Substitutions in a minibinder against a 2'-5' RNA ligase

Target, the 2'-5' RNA ligase from Candidatus Roizmanbacteria (possibly one domain of it): MEAAFVILLNSDLYNYVRRLQTDICKLSGAKETLKIEPHITLKYAFNVKNIKTVEKYFDEIAKTTRPFKIEINGINLFPTQVFFVDVTKNQALTNFHLKVLRDLKEKFSVKPSEFEGKTFHFHITLAYKDIVEGAFQKIKKYLQNKKPKFRFTVKQLGLYLRLNPEENWFLYKISEAGHLKGD

Starting binder, 67 residues: FKVYSSKPMERAKRIVEVLRKIEREFLREMRKLEKKYGKKNPILQEIKREFYRVFNRPLDKVYSPFQ

Co-folded model of the target and the binder:
Amino acid sequence: MEAAFVILLNSDLYNYVRRLQTDICKLSGAKETLKIEPHITLKYAFNVKNIKTVEKYFDEIAKTTRPFKIEINGINLFPTQVFFVDVTKNQALTNFHLKVLRDLKEKFSVKPSEFEGKTFHFHITLAYKDIVEGAFQKIKKYLQNKKPKFRFTVKQLGLYLRLNPEENWFLYKISEAGHLKGD
Amino acid sequence: FKVYSSKPMERAKRIVEVLRKIEREFLREMRKLEKKYGKKNPILQEIKREFYRVFNRPLDKVYSPFQ
Repeated sequence: MEAAFVILLNSDLYNYVRRLQTDICKLSGAKETLKIEPHITLKYAFNVKNIKTVEKYFDEIAKTTRPFKIEINGINLFPTQVFFVDVTKNQALTNFHLKVLRDLKEKFSVKPSEFEGKTFHFHITLAYKDIVEGAFQKIKKYLQNKKPKFRFTVKQLGLYLRLNPEENWFLYKISEAGHLKGD
Repeated sequence: FKVYSSKPMERAKRIVEVLRKIEREFLREMRKLEKKYGKKNPILQEIKREFYRVFNRPLDKVYSPFQ
């Protein structure tokens, strides 16, 4: 069983990102991003032995995290042909990621990935993995004049699960930052 | 567009390039066989299905929806 933690988007940013992902599918056939809701990854996927203890931890970090603002600015690339909406560097966000890494290492013996740590690059994926040759340039042309700018408050965290590698990820739980669950 | 890279990202890029080269070569040979024996040939369809079942495993290790 695998889990991942995400920051969920407000309606405006969600709709903007999903529209771009849908347009990219129409113009290029790239559709891998449509399998999961638009999100910002807080913690890469990790193996879970006991979901109840991970769920309890997930609720605790949501409850103890005060809402904070982040900025979304522009569209950029990773060298693996990944297009993404960029998250402006934010120390509160980086500190949150680092706290989660420490806690998961100490409480669950989870090692960070080589991409995780102080230099973790927060982003919202627009296209990746199923970009065939020729489609990359079509997507690049479509995106080149898009200059998204958003500010939003981090309010909701998502806990995703995948029961085994052959199944799809599903959103198992949503928790509110700085609020009691279940209201 | 800016390209944000790191040593792990450059390794991932190289791995993806190798995997895509293998896929292109496989599809090239499959097209030759399909021309000779027909696109609907059940043995050729089985070979393609089994190829992608195996090929997608390493590709899924490089790409995560939470990357």

The binder's N-terminal strand paired with the target backbone at Leu77. Its first helix lay against target Pro79, Glu114 and Phe115, while its second helix ran past target Lys129 and brought the C-terminus to target His39 and Thr41. All structures and binding outcomes here were computed, not measured.

1. With F1L/Y4V/Y63E/F66Q, predicted affinity stayed about where it was, and the starting design remained the running best. Binder Val4 kept the strand pairing but lost the hydrogen bond to target Asp86, and Glu63 gave up tyrosine's packing against target Thr80, Tyr128 and Lys129. Binder Gln66 lost the ring's contacts around target Ala4, Val6 and Trp169. Either these were worth little, or new contacts, such as binder Ala12 against target Phe115, compensated.

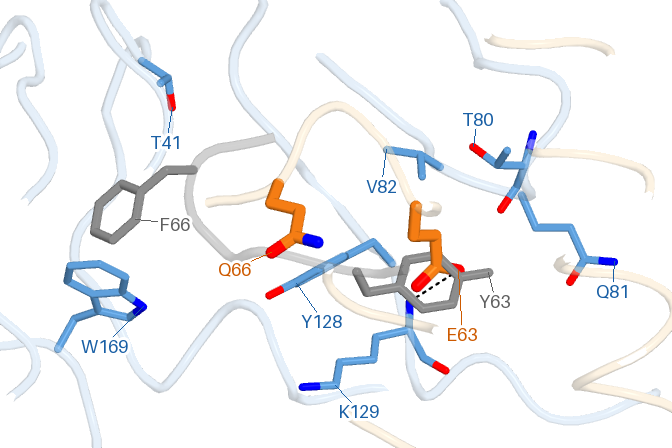
F66Q and Y63E, with old side chains in gray, new ones in orange, and target residues including Thr41, Lys129 and Trp169 in blue. Throughout, dashed lines are the polar contacts of just the one model drawn; the discussion ignores those that don't recur across predictions.

2. The effect of F55L/P65H on predicted binding was positive, and this candidate became the running best. Binder position 55 made no lasting target contact with either side chain. Binder Pro65 had touched target Ile36 and His39, whereas His65 lay against target Phe115 and made a backbone hydrogen bond to Tyr44. Binder Phe66 also moved, leaving target Ala4 and Val6 for Phe78, Thr80 and Val82. Removing proline's backbone constraint may have let the tail settle better, although neither substitution was tested alone.

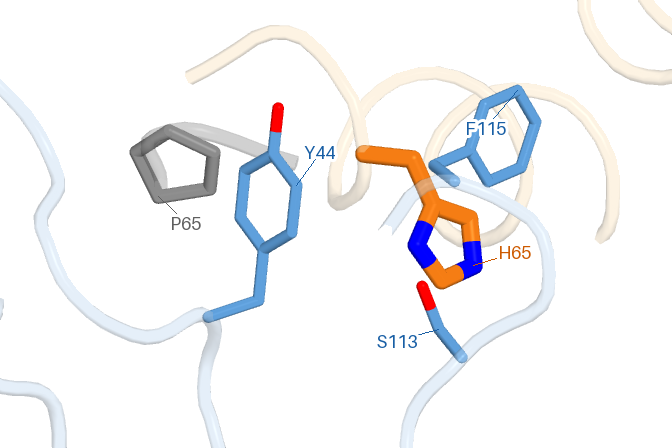
P65H beside target Tyr44, Ser113 and Phe115, with the old binder laid onto the new pose.

3. Status of F1M/R11Y/A12F/H65W: predicted affinity dropped far below the running best. Binder Met1 occupied much the same patch as Phe1, while Phe12 and Trp65 both touched target Phe115. However, binder Tyr11 could not replace arginine's salt bridge to target Glu114, and binder Tyr63 stopped packing against target Thr80. The lost charge pair is a plausible cause, though four simultaneous substitutions leave that open.

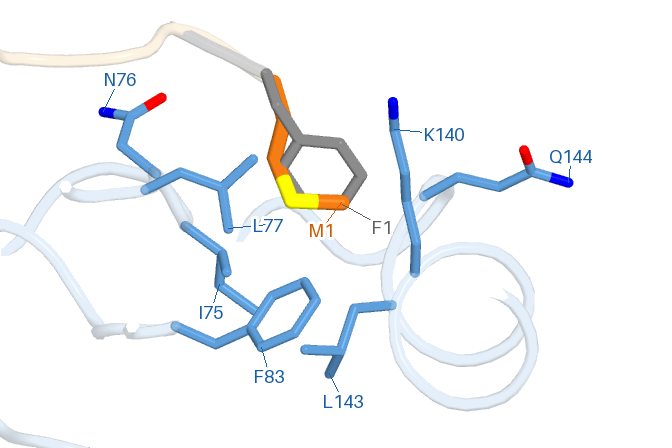
F1M among target Ile75, Phe83, Lys140 and Leu143.

4. Let's talk about E10Q. It made little difference to predicted binding and was not kept. Binder Glu10 had rested against target Pro79, which Gln10 only grazed, suggesting that neither this contact nor the negative charge mattered much.

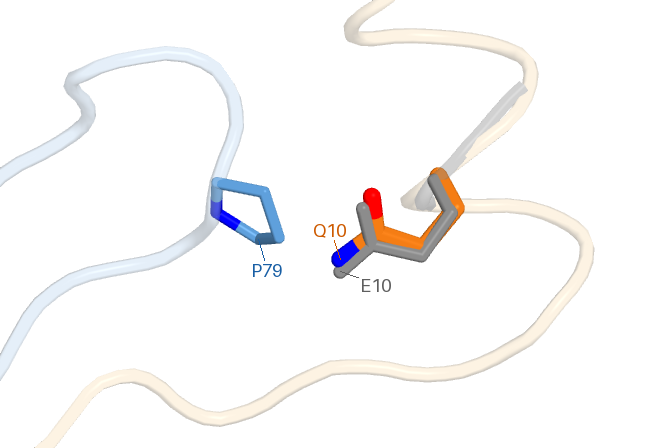
E10Q next to target Pro79.

5. When F1M/P42K/N56D/S64I was introduced, predicted binding improved, and all four substitutions were carried forward. Binder Asn56 had no stable partner, but Asp56 formed a salt bridge with target Lys129. Binder Ser64 had only brushed target Tyr44, whereas the larger, nonpolar Ile64 reached target Ala45 and Trp169. Binder Met1 traded target Leu77 for Asn76 and Phe83, and binder Lys42 stayed off the interface. Elsewhere, binder Asp60 gained a salt bridge to target Arg162, while Tyr4 lost its bond to target Asp86. Better charge pairing and hydrophobic burial could both have contributed.

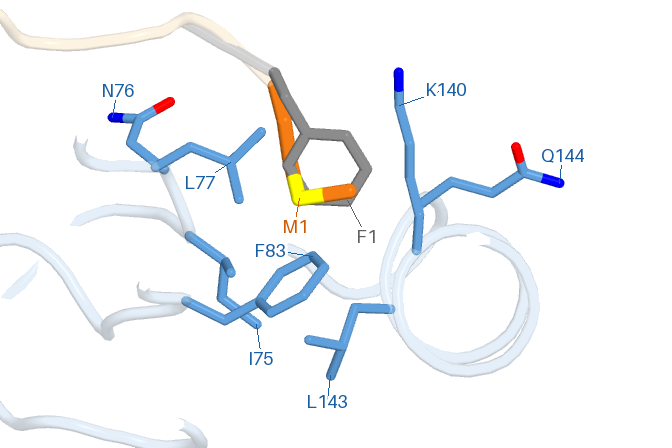
F1M with target Asn76, Leu77, Phe83 and Gln144.

6. With R11K/R20Q, computed affinity held roughly level, so the running best stood. Binder Lys11 preserved the salt bridge to target Glu114, suggesting that either positive side chain could serve. Binder Gln20 exchanged arginine's hydrogen bond to the target Lys129 backbone for one to target Gln81.

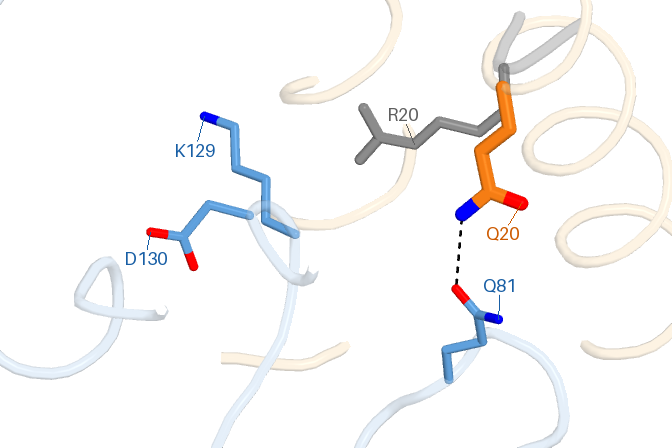
R20Q near target Gln81, Lys129 and Asp130.

7. The effect of M9Q/K13R/D60S/F66G on modelled binding was negative, and the candidate was dropped. Binder Gln9 and Arg13 kept their predecessors' partners. Binder Ser60, however, replaced salt bridges to target Lys129 and Arg162 with a hydrogen bond to Lys129, and Gly66 had no side chain to set against target Phe78, Thr80, Val82 and Phe115. Either loss could explain the decline.

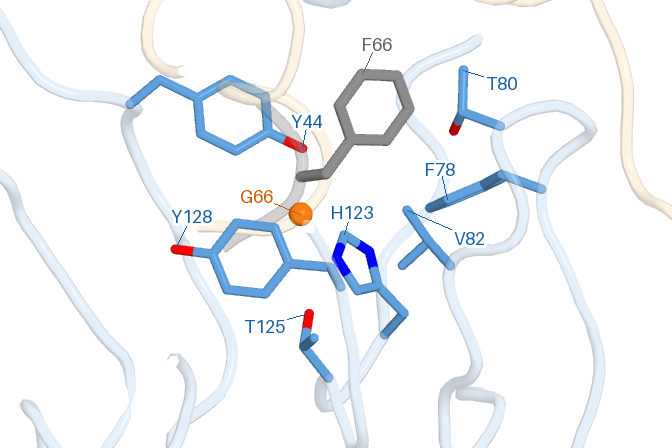
F66G with target Phe78, Thr80, Val82 and Thr125.

8. Status of P8V/D60F/H65L/Q67I: predicted affinity was greatly diminished versus the running best. In the binder, Pro8 had touched target Glu114 and Phe115, Asp60 had paired with target Lys129 and Arg162, His65 had lain against target Tyr44, and Gln67 had hydrogen-bonded to target Tyr128. Hydrophobic replacements cannot supply those polar side-chain interactions, but this candidate could not be placed reliably on the target, so its contacts are unknown.

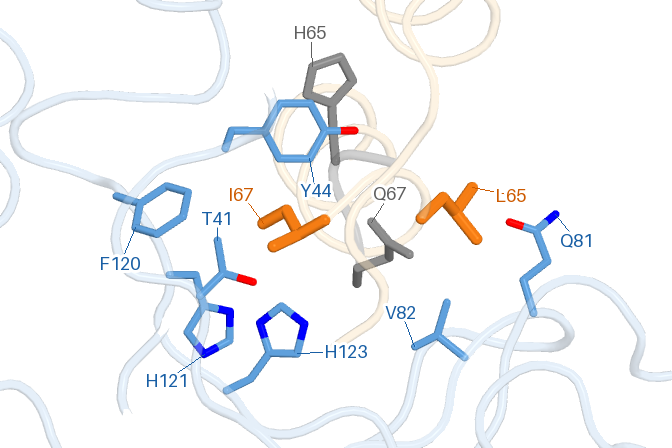
Q67I and H65L with target Thr41, Tyr44, His121 and His123.

9. Let's talk about K2N/D56T/I64G/F66E. It hurt predicted binding badly. Binder Asn2 retained the backbone bonds to target Asn76 and Leu77, but Thr56 lost the salt bridge to target Lys129, and Gly64 lost the packing against target Ala45 and Trp169. Binder Glu66 no longer occupied the ring's pocket, whose largely nonpolar lining would probably suit a carboxylate poorly.

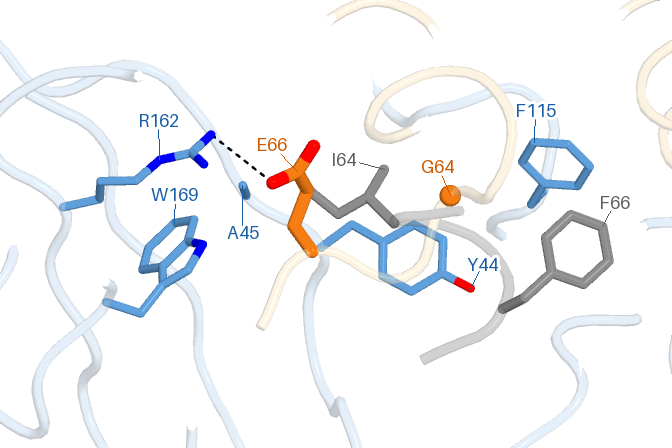
F66E and I64G near target Tyr44, Ala45, Phe115 and Trp169, with the old binder laid onto the new pose.

10. When Y4W/R11M/R57K/Q67N was introduced, predicted binding weakened sharply. Binder Trp4 added a hydrogen bond to target His121, and Lys57, like arginine before it, only skimmed target Glu166. The likelier costs were uncharged Met11, which lost the salt bridge to target Glu114, and the shorter Asn67, which bonded to target Thr125 in place of Thr41, His123 and Tyr128.

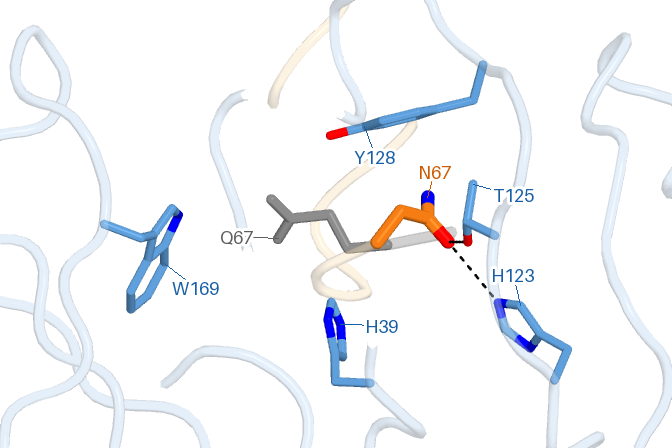
Q67N among target His123, Thr125 and Tyr128.

11. With P58E, predicted affinity rose, giving a new running best. Neither proline nor glutamate at binder position 58 made sustained contact with the target, but binder Arg53 gained a salt bridge to target Glu166. Proline cannot donate a helical backbone hydrogen bond, so replacing it may have steadied the second helix and positioned its neighbours better.

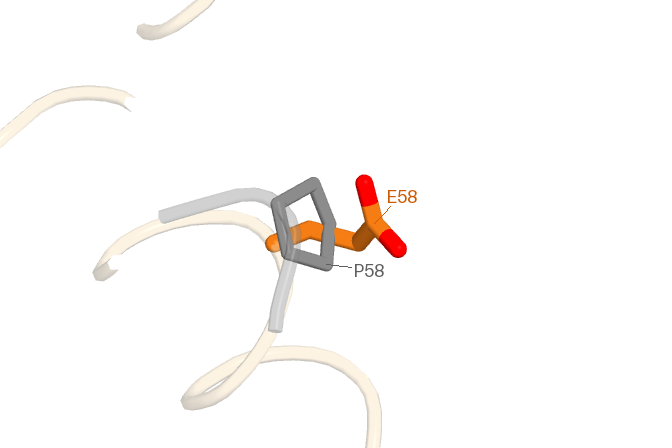
P58E, with no target residue close enough to be drawn.

12. The effect of M1F/V3A/S5N/K13L on predicted binding was strongly negative. Binder Phe1 returned to its earlier patch, and Leu13 still touched target Pro79. But the smaller Ala3 lost valine's contacts with target Leu77 and Pro79, and binder Asn5 scarcely reached Pro79. Binder Lys2 and Tyr4 both lost their backbone bonds to target Leu77, which points to disrupted strand pairing without identifying the substitution responsible.

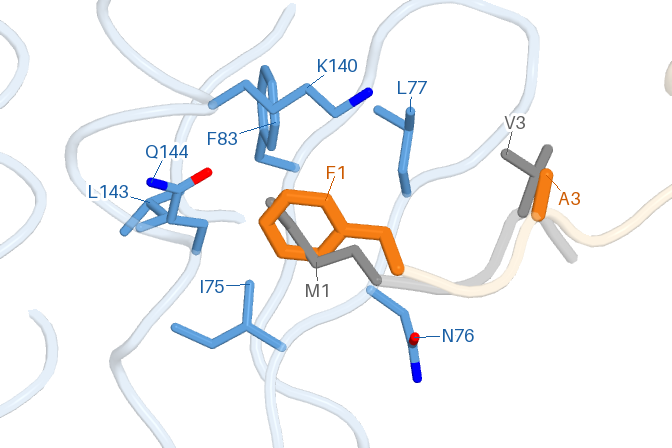
M1F and V3A beside target Ile75, Asn76 and Leu77.

13. Status of K2G/P8L/R57K/Q67Y: computed affinity fell below the running best. Binder Gly2 and Leu8 kept the existing contacts, and Tyr67 added packing against target Tyr44 and Trp169. Meanwhile, binder Ile64 lost its contact with Trp169, and target Glu166 lost its salt bridges to binder positions 53 and 57. These losses may have outweighed what the new ring offered.

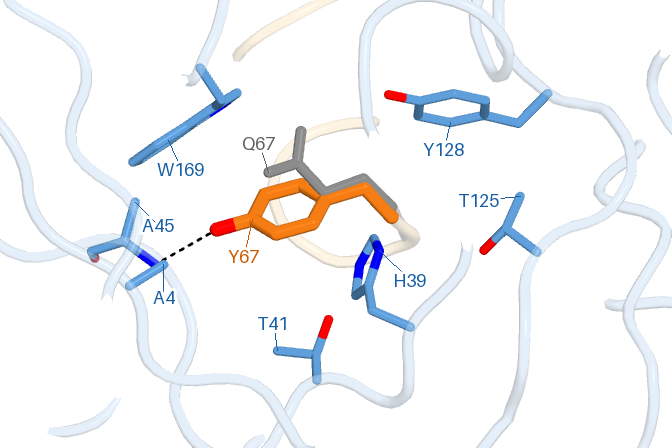
Q67Y with target Thr41, Tyr128 and Trp169.

14. Let's talk about M9L/D60E. It weakened predicted binding severely, conservative as both substitutions look. Binder Met9 had spanned target Phe78, Pro79 and Phe115, but branched Leu9 reached only Phe78. Binder Glu60, a methylene longer than aspartate, kept target Lys129 and lost Arg162. Side-chain shape apparently mattered at one or both positions.

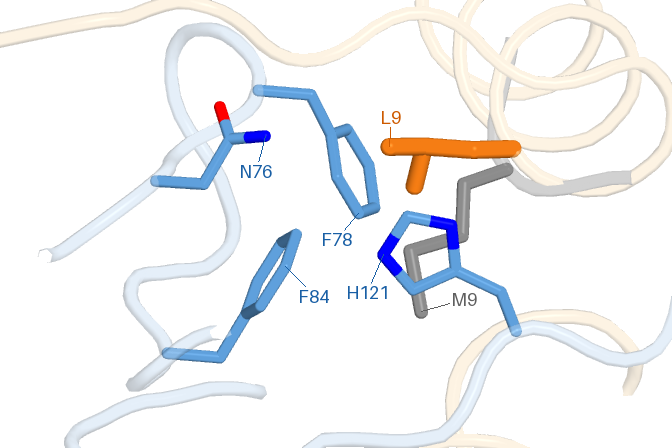
M9L near target Phe78, Phe84 and His121, with the old binder laid onto the new pose.

15. When L59A/F66L was introduced, modelled binding weakened. Binder Ala59 still touched target Lys129, but Leu66 lost both the ring's packing and the backbone bonds to target His123 and Thr125. The salt bridge from binder Arg53 to target Glu166 also disappeared. Hydrophobicity alone may not be enough to hold position 66 in its pocket.

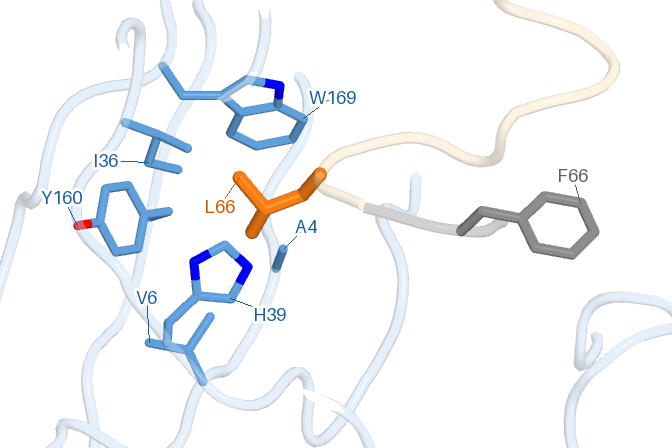
F66L with target Ile36, His39 and Trp169, with the old binder laid onto the new pose.

Candidate 11 was the best overall. It carried F1M/P42K/F55L/N56D/P58E/S64I/P65H and was predicted to bind far better than the start, with a confidently modelled interface.

Final sequence: MKVYSSKPMERAKRIVEVLRKIEREFLREMRKLEKKYGKKNKILQEIKREFYRVLDRELDKVYIHFQ

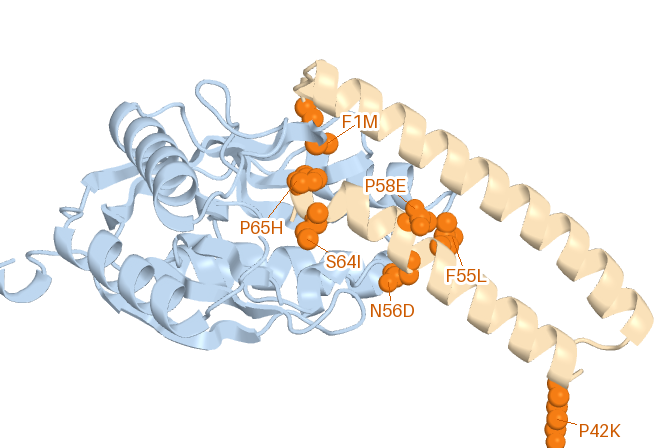
The final complex, with the target pale blue, the binder pale orange and side chains that differ from the start as orange spheres.

For this target, the predictions favor a binder strand paired with target Leu77, with hydrophobic side chains at binder positions 1 and 3. On the first helix, they favor flexible Met9 across target Phe78, Pro79 and Phe115, and arginine or lysine at position 11 opposite target Glu114. On the second, they favor aspartates at 56 and 60 for the target's Lys129/Arg162 patch, and arginines at 53 and 57 for target Glu166. Near the C-terminus, they favor binder Ile64 against target Ala45 and Trp169, His65 against target Tyr44, Phe66 among target Phe78, Val82 and Phe115, and Gln67 beside target Tyr128.

They argue against proline at binder position 58 and possibly 65, against breaking the strand pairing or salt bridges, and against replacing Phe66 once it occupies that pocket. Most substitutions came in groups, so these preferences are largely inferred, and only P58E was predicted to help on its own.